# Editing a nanobody against a GCN5-related N-acetyltransferase

The binder, a nanobody, covers a helix, the loop leading into it and a stretch near the N-terminus of a GCN5-related N-acetyltransferase from Paenibacillaceae.

Target: MSIPNLLVREAVKEDIPFLIELNDQFNGVRRSREEVETDLFNGREVIVVAVMEERVVGFACGQIYKSFCYAEHQAEITEMYIQESTRRNGLAGMMIERLEGIFNHSGVKHIKILTGNKNAKAIKTYENAGYDREDEFVFAKELK

Starting design: EVQLVESGGGLVQAGGSLRLSCVASGITLGDKALAWYRQPPGNERDWVATISRWGIMYADSVKGRFTVSRDNAKNTLYLQMNSLEPEDTATYYCWDNGNDIWGQGTLVTVSS

Modelled complex:
Amino acid sequence: MSIPNLLVREAVKEDIPFLIELNDQFNGVRRSREEVETDLFNGREVIVVAVMEERVVGFACGQIYKSFCYAEHQAEITEMYIQESTRRNGLAGMMIERLEGIFNHSGVKHIKILTGNKNAKAIKTYENAGYDREDEFVFAKELK
Amino acid sequence: EVQLVESGGGLVQAGGSLRLSCVASGITLGDKALAWYRQPPGNERDWVATISRWGIMYADSVKGRFTVSRDNAKNTLYLQMNSLEPEDTATYYCWDNGNDIWGQGTLVTVSS
């Protein structure tokens, strides 16, 4: 079965070879096909892909969660990567809009994205998509 | 509730022109990403053009001949098709990227 010729869509199993390569480009981590297949289709992560000329050229990942503190579901766009040569085509923005559509249908009202404070391109992309910068700090710790 | 309805298809001779319309209801199109796709007889659905707040993109096979636009006052997406060729024969669909919603399609037949 051929990969659908949609510019943006949810990821399918046939995308895994592209996703492994793109993730290596993104963060230098190469996962095995078996590991990705298990995580991709047995987890609760929402994954959309951008496609150009029958090739997957980008991906975006989201998580939806519920807290007793709030009536509505919440979401985070946790990963966003698109190959540099395709960024001017608006595909990153389309992936964001597709995730927002999925989140909205799941009862999400609030979405967050984290990015480095010196990543001007990512910041501009998110602001153009209607996201406002928050005045917050992120603290992280490794557990033993 | 969200519905997209295409119109303006028909039979046209090679070299001719048509303008397709896609009227939306249940949503405001605004500057959101919208696209035209086409499905030639017996073939898979192919991307034609996209309009979004980040710009306009065209498939190579239609660049220079087709123009996508929108009229927010009419909540309508357009595809102006010029210099039509028999290979442009297809059912044309509009697509709302964010909601993943398709219209029912409008048939364009280009005779030689």

Nothing here is measured in a lab: structures and outcomes alike are computed predictions. Numbering runs sequentially along each chain, without an antibody scheme. Every edit is to the binder, and each trial is compared with the working design, the best so far.

## Trial 1: Asn99Gly

Problem: Asn99 in CDR3 only brushes target His105. What does Asn99Gly do?

Solution: The modelled interaction stays about the same, and the working design stands. Gly99 makes no steady contact, suggesting that the light touch adds little here.

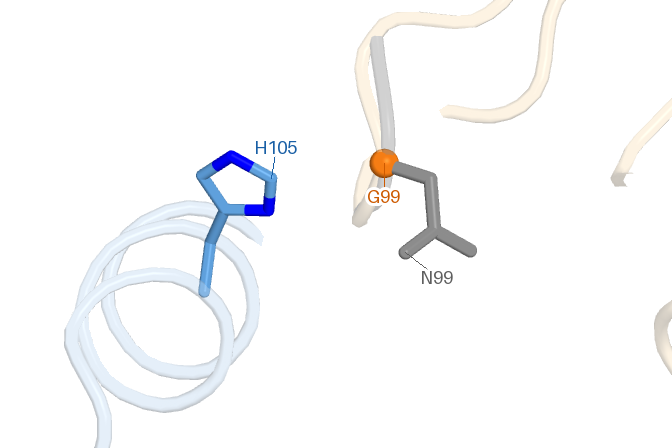
Asn99Gly near target His105, with the old side chain gray, the new one orange and the target's residues blue. Dashes in these pictures mark polar contacts in a single prediction; the text goes by what most predictions agree on, which may be fewer bonds.

## Trial 2: Asn97Met

Problem: Asn97 in CDR3 rests on target Met94 and hydrogen-bonds to its backbone. How does Asn97Met fare?

Solution: The modelled interaction gets far weaker, with no reliable pose, and the edit is dropped. Methionine's side chain cannot donate that hydrogen bond, which may explain the loss.

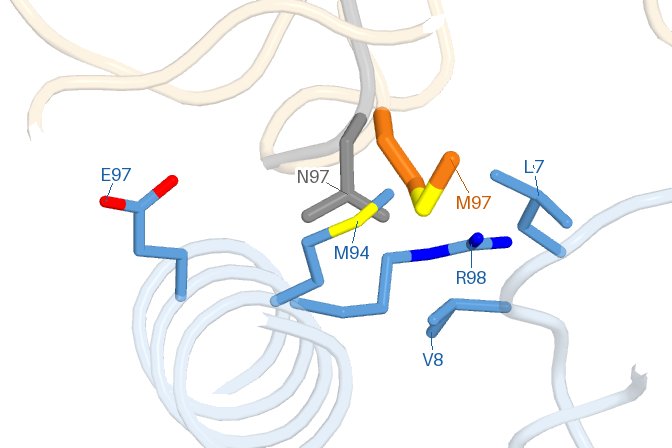
Asn97Met, overlaid on the earlier pose, near target Met94, Glu97 and Arg98.

## Trial 3: Asp100Pro

Problem: Asp100 in CDR3 lies against target Arg98 in a salt bridge. What follows from Asp100Pro?

Solution: A weaker modelled interaction rules it out, and the pose becomes uncertain. Proline removes the negative charge and restricts the backbone; either could matter.

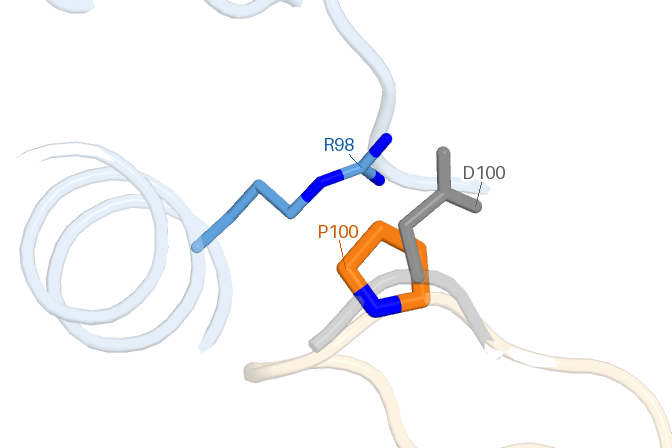
Asp100Pro beside target Arg98.

## Trial 4: Arg53Gly

Problem: Arg53 in CDR2 forms a salt bridge with target Glu97 and a hydrogen bond to the backbone of target Asn128. What does Arg53Gly change?

Solution: The modelled interaction gets stronger, and this becomes the working design. Gly53 has no steady contact, so the contacts do not explain the gain.

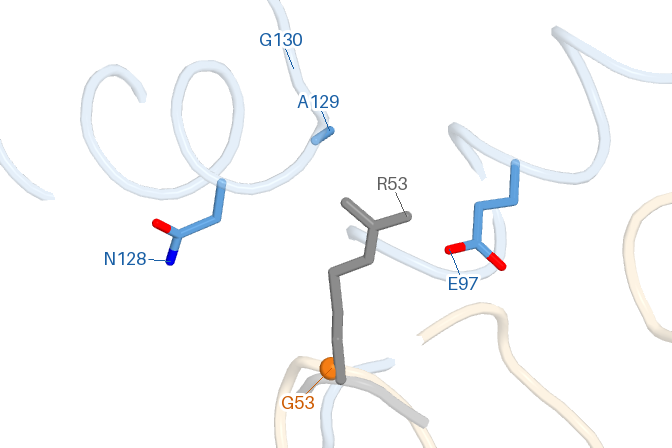
Arg53Gly near target Glu97, Asn128 and Ala129.

## Trial 5: Trp95Thr

Problem: Trp95 in CDR3 presses against target Leu6 and Met94. What happens with Trp95Thr?

Solution: The modelled interaction weakens sharply and no dependable pose emerges, so Trp95 stays. Threonine is probably too small to span these two hydrophobic side chains.

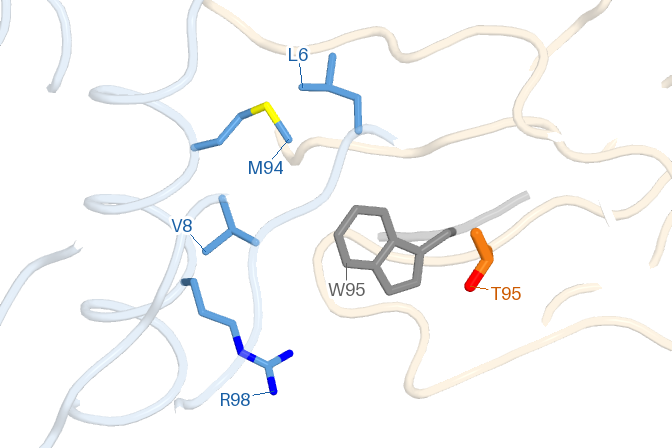
Trp95Thr near target Leu6, Val8 and Met94.

## Trial 6: Asp31Asn + Ala33Ser + Gly53Arg

Problem: In CDR1, Asp31 grazes target Glu97, while Ala33 sits on target Met94 and bonds to Glu97 through its backbone. Gly53 has no steady partner. How does Asp31Asn + Ala33Ser + Gly53Arg fare?

Solution: The set is discarded, with a much weaker modelled interaction and an uncertain pose. Serine's hydroxyl may suit the nonpolar Met94 poorly, but no edit is isolated.

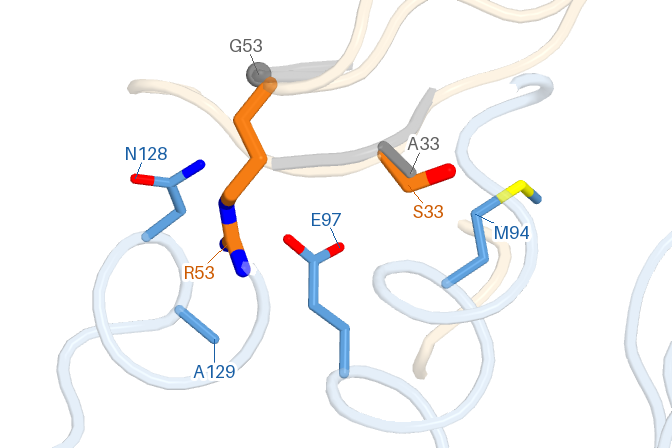
Gly53Arg and Ala33Ser, overlaid on the earlier pose, near target Met94, Glu97 and Asn128.

## Trial 7: Thr28Ile + Gly53Arg + Met57Leu

Problem: Thr28 in CDR1 and Gly53 lack steady contacts, while Met57 in CDR2 leans on target Asn89. What does Thr28Ile + Gly53Arg + Met57Leu do?

Solution: The modelled interaction gets far weaker, without a reliable pose, and none is kept. Branched leucine might fit Asn89 less well than flexible methionine, though the cause could lie with any of the three.

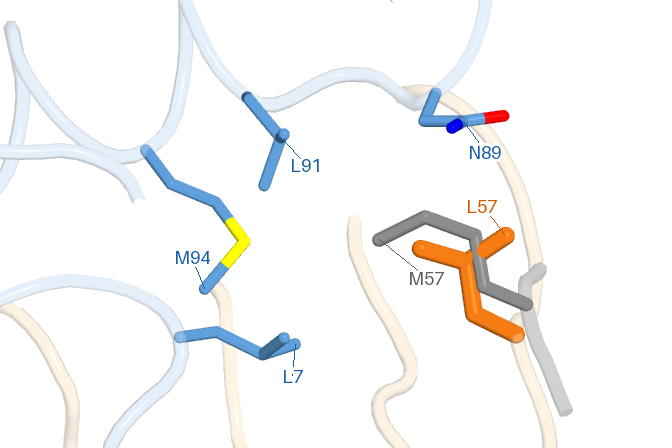
Met57Leu near target Asn89, Leu91 and Met94.

## Trial 8: Asp100Trp

Problem: Asp100 still pairs with target Arg98. What comes of Asp100Trp?

Solution: The modelled interaction gets weaker, so aspartate stays. Trp100 touches target Leu7, Arg9 and Arg98, but the salt bridge goes, Ala33 leaves target Met94, and framework contacts rearrange. As with proline, losing the charge is a plausible cost.

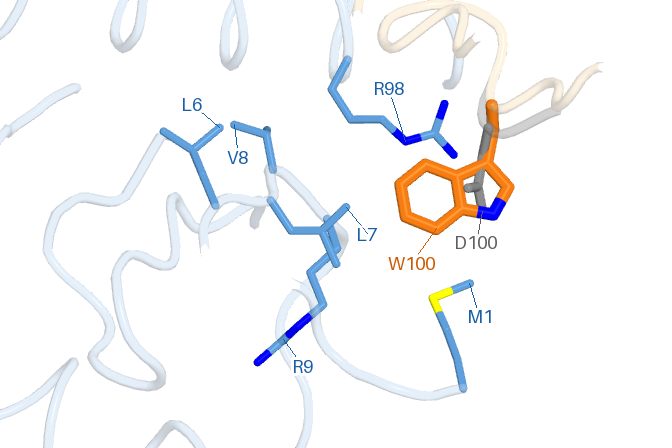
Asp100Trp near target Leu7, Arg9 and Arg98.

## Trial 9: Asp31Asn + Gly53Arg + Gly98Tyr

Problem: Asp31 grazes target Glu97, Gly53 has no steady partner, and Gly98 in CDR3 skims target Glu97, Arg98 and Gly101. What does Asp31Asn + Gly53Arg + Gly98Tyr do?

Solution: Together they strengthen the modelled interaction and form the new working design. Tyr98 lies on target Glu97, Glu100 and Gly101. Arg53 regains its salt bridge and bonds to the backbone of target Asn128 and Ala129, while Asn31 makes no steady contact. Binder Lys32 now meets target Glu97, and binder Asn99 hydrogen-bonds to target His105. The ring's added coverage may help, but this trial cannot divide the credit.

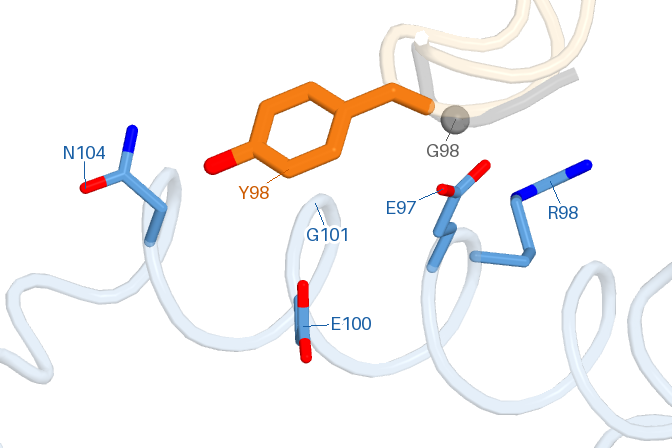
Gly98Tyr near target Glu97, Glu100 and Gly101.

## Trial 10: Ala33Tyr

Problem: Ala33 sits on target Met94, its backbone bonded to target Glu97. What is the effect of Ala33Tyr?

Solution: The modelled interaction becomes much weaker and the pose uncertain, so alanine stays. With the backbone so near the helix, a ring probably lacks room.

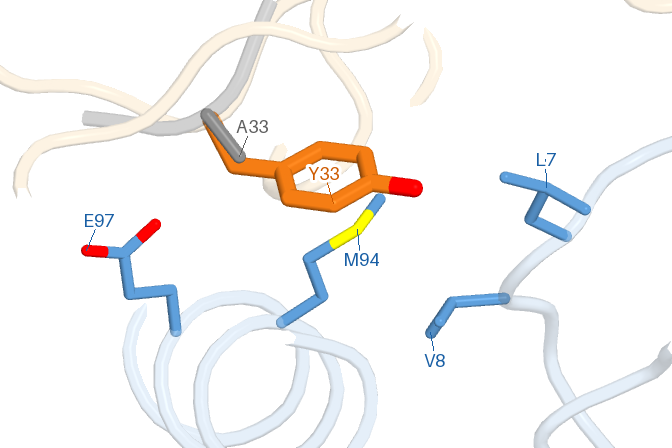
Ala33Tyr, overlaid on the earlier pose, near target Met94 and Glu97.

## Trial 11: Tyr98Ala

Problem: Tyr98 covers target Glu97, Glu100 and Gly101. How does Tyr98Ala compare?

Solution: Tyrosine is retained, as the modelled interaction gets weaker. Ala98 only skims the helix, and Asn99 loses its bond to target His105. This supports a contribution from the ring, which may exploit the space over target Gly101, a residue with no side chain.

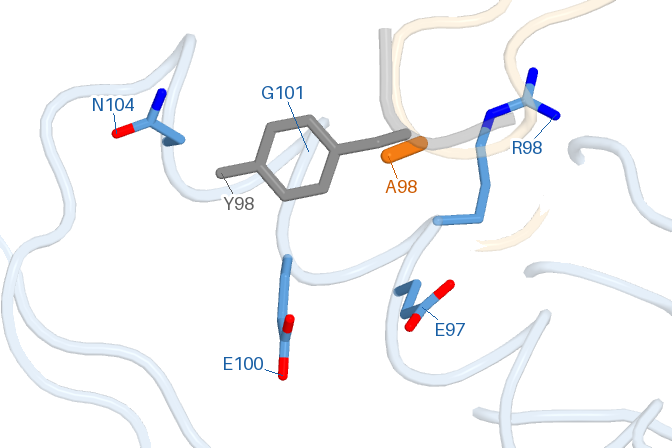
Tyr98Ala near target Glu97, Glu100 and Gly101.

## Trial 12: Ala33Phe

Problem: Ala33 touches target Met94 and Glu97. What happens with Ala33Phe?

Solution: The modelled interaction gets far weaker, and the edit is dropped. Phe33 keeps the backbone bond and touches target Gly90, Gly93, Met94 and Glu97, but binder Thr50 loses Met94. Despite its extra contacts, the ring probably crowds the site.

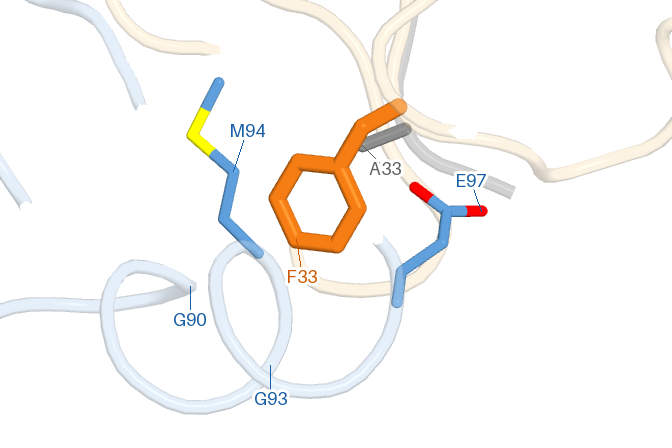
Ala33Phe against target Gly90, Gly93, Met94 and Glu97.

## Trial 13: Tyr98Leu

Problem: Tyr98 rests on the target helix around Gly101. What does Tyr98Leu do?

Solution: It greatly weakens the modelled interaction, leaves no dependable pose and is rejected. Leucine is hydrophobic but not flat, so shape may matter more here than hydrophobicity.

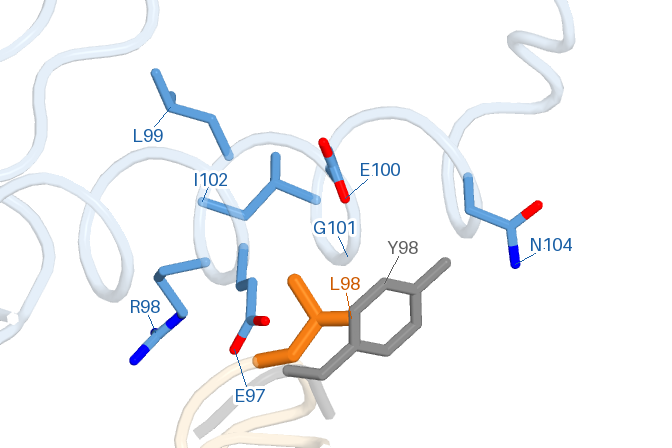
Tyr98Leu, overlaid on the earlier pose, near target Glu97, Glu100 and Gly101.

## Trial 14: Ala33Ile + Gly55Asp + Asp100Tyr

Problem: Ala33 contacts target Met94 and Glu97, Gly55 in CDR2 has no steady partner, and Asp100 pairs with target Arg98. How does Ala33Ile + Gly55Asp + Asp100Tyr fare?

Solution: The modelled interaction is far weaker and the pose uncertain; all three are discarded. Bulk at 33 and lost charge at 100 both echo earlier losses, but their shares are unknown.

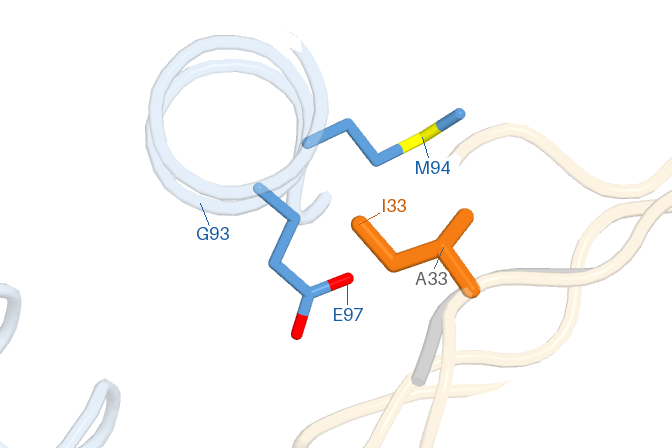
Ala33Ile, overlaid on the earlier pose, near target Gly93, Met94 and Glu97.

## Trial 15: Tyr98Asn

Problem: Tyr98 lies against target Glu97, Glu100 and Gly101. What follows from Tyr98Asn?

Solution: A much weaker modelled interaction, without a reliable pose, keeps tyrosine in place. A short polar amide presumably cannot replace the broad ring, though why it fares worse than alanine is unclear.

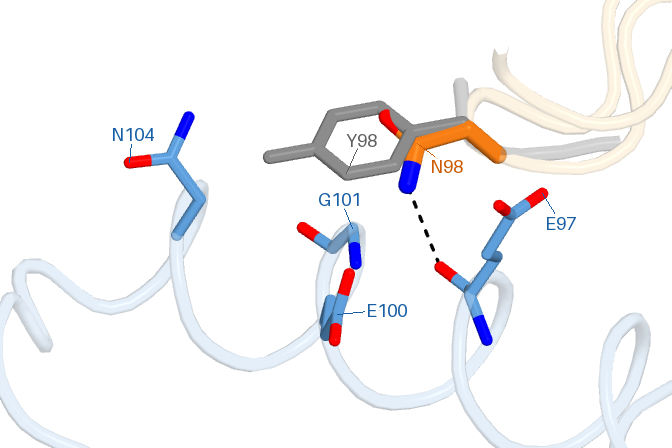
Tyr98Asn near target Glu97, Glu100 and Gly101.

## Trial 16: Leu34Gln

Problem: Leu34 in CDR1 has no steady target contact. What does Leu34Gln change?

Solution: The modelled interaction gets stronger, and the edit joins the working design. Gln34 makes no steady contact either, while binder Trp54 leaves target Ala129 and binder Trp95 leaves target Leu6. The contacts do not explain the gain, which may be indirect.

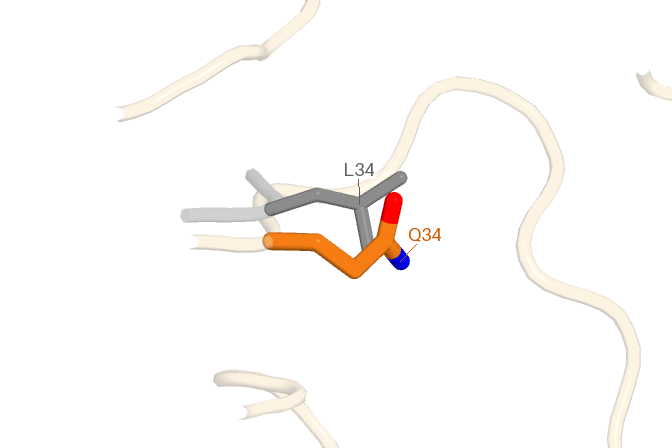
Leu34Gln, with no target residue close enough to draw.

## Trial 17: Tyr98Asn

Problem: With Gln34 in place, Tyr98 still covers target Glu97, Glu100 and Gly101. How does Tyr98Asn fare now?

Solution: Again the modelled interaction gets far weaker, the pose is uncertain and the edit is dropped. The ring appears to matter with either residue at 34.

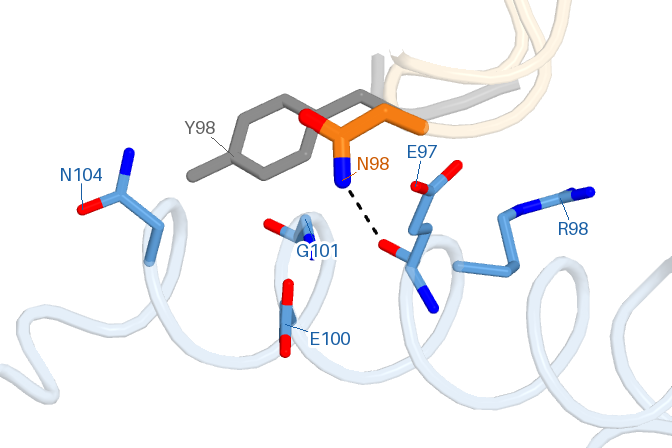
Tyr98Asn near target Glu97, Arg98, Glu100 and Gly101.

## Trial 18: Asn97Arg

Problem: Binder Asn97 hydrogen-bonds to target Glu97 and the backbone of target Met94. What does Asn97Arg do?

Solution: The modelled interaction weakens greatly, so asparagine stays. The binder adopts a different pose, where Arg97 touches target Phe26, hydrogen-bonds to Asn27 and forms a salt bridge with Glu79. Like methionine, arginine is probably too long for the original site.

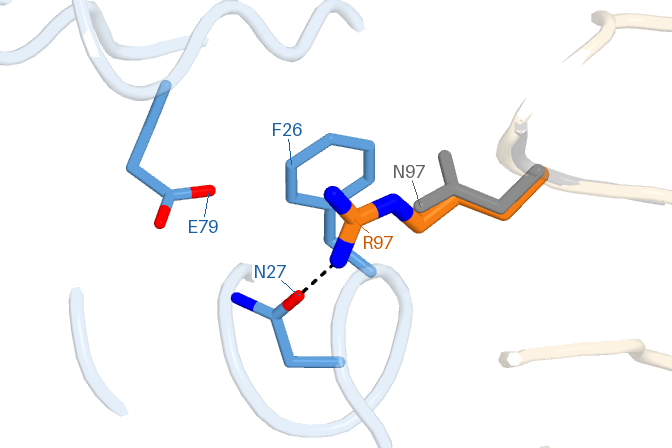
Asn97Arg near target Phe26, Asn27 and Glu79, with the old binder overlaid on the new pose.

## What this target wants

The best design comes from trial 16 and carries Asp31Asn + Leu34Gln + Gly98Tyr, with Arg53 restored. Its modelled interaction is far stronger than the starting design's, and its interface is confidently predicted.

Final design: EVQLVESGGGLVQAGGSLRLSCVASGITLGNKAQAWYRQPPGNERDWVATISRWGIMYADSVKGRFTVSRDNAKNTLYLQMNSLEPEDTATYYCWDNYNDIWGQGTLVTVSS

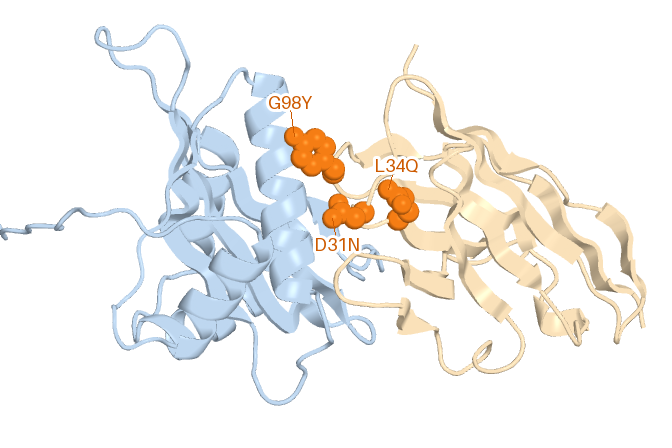
The final complex, with the target pale blue, the binder pale orange and side chains that differ from the start as orange spheres.

The predictions favor a close fit to the target helix around Met94, Glu97, Arg98 and Gly101. On the binder, that means small alanine at 33, a large hydrophobic side chain at 95, a compact hydrogen-bonding amide at 97, a tyrosine ring at 98 and a negative charge at 100. Glutamine is favored over leucine at 34 for unclear reasons, while the evidence on Arg53 is mixed.

Binder Tyr37, Trp47 and Trp102 cover target Leu6 and Leu7, and binder Lys32, Thr50, Trp54 and Met57 line the helix and its loop, though none is edited alone.

The predictions argue against rings at 33, long side chains at 97, shrinking Trp95 or Tyr98, and giving up Asp100's salt bridge, even for a residue that touches more of the target.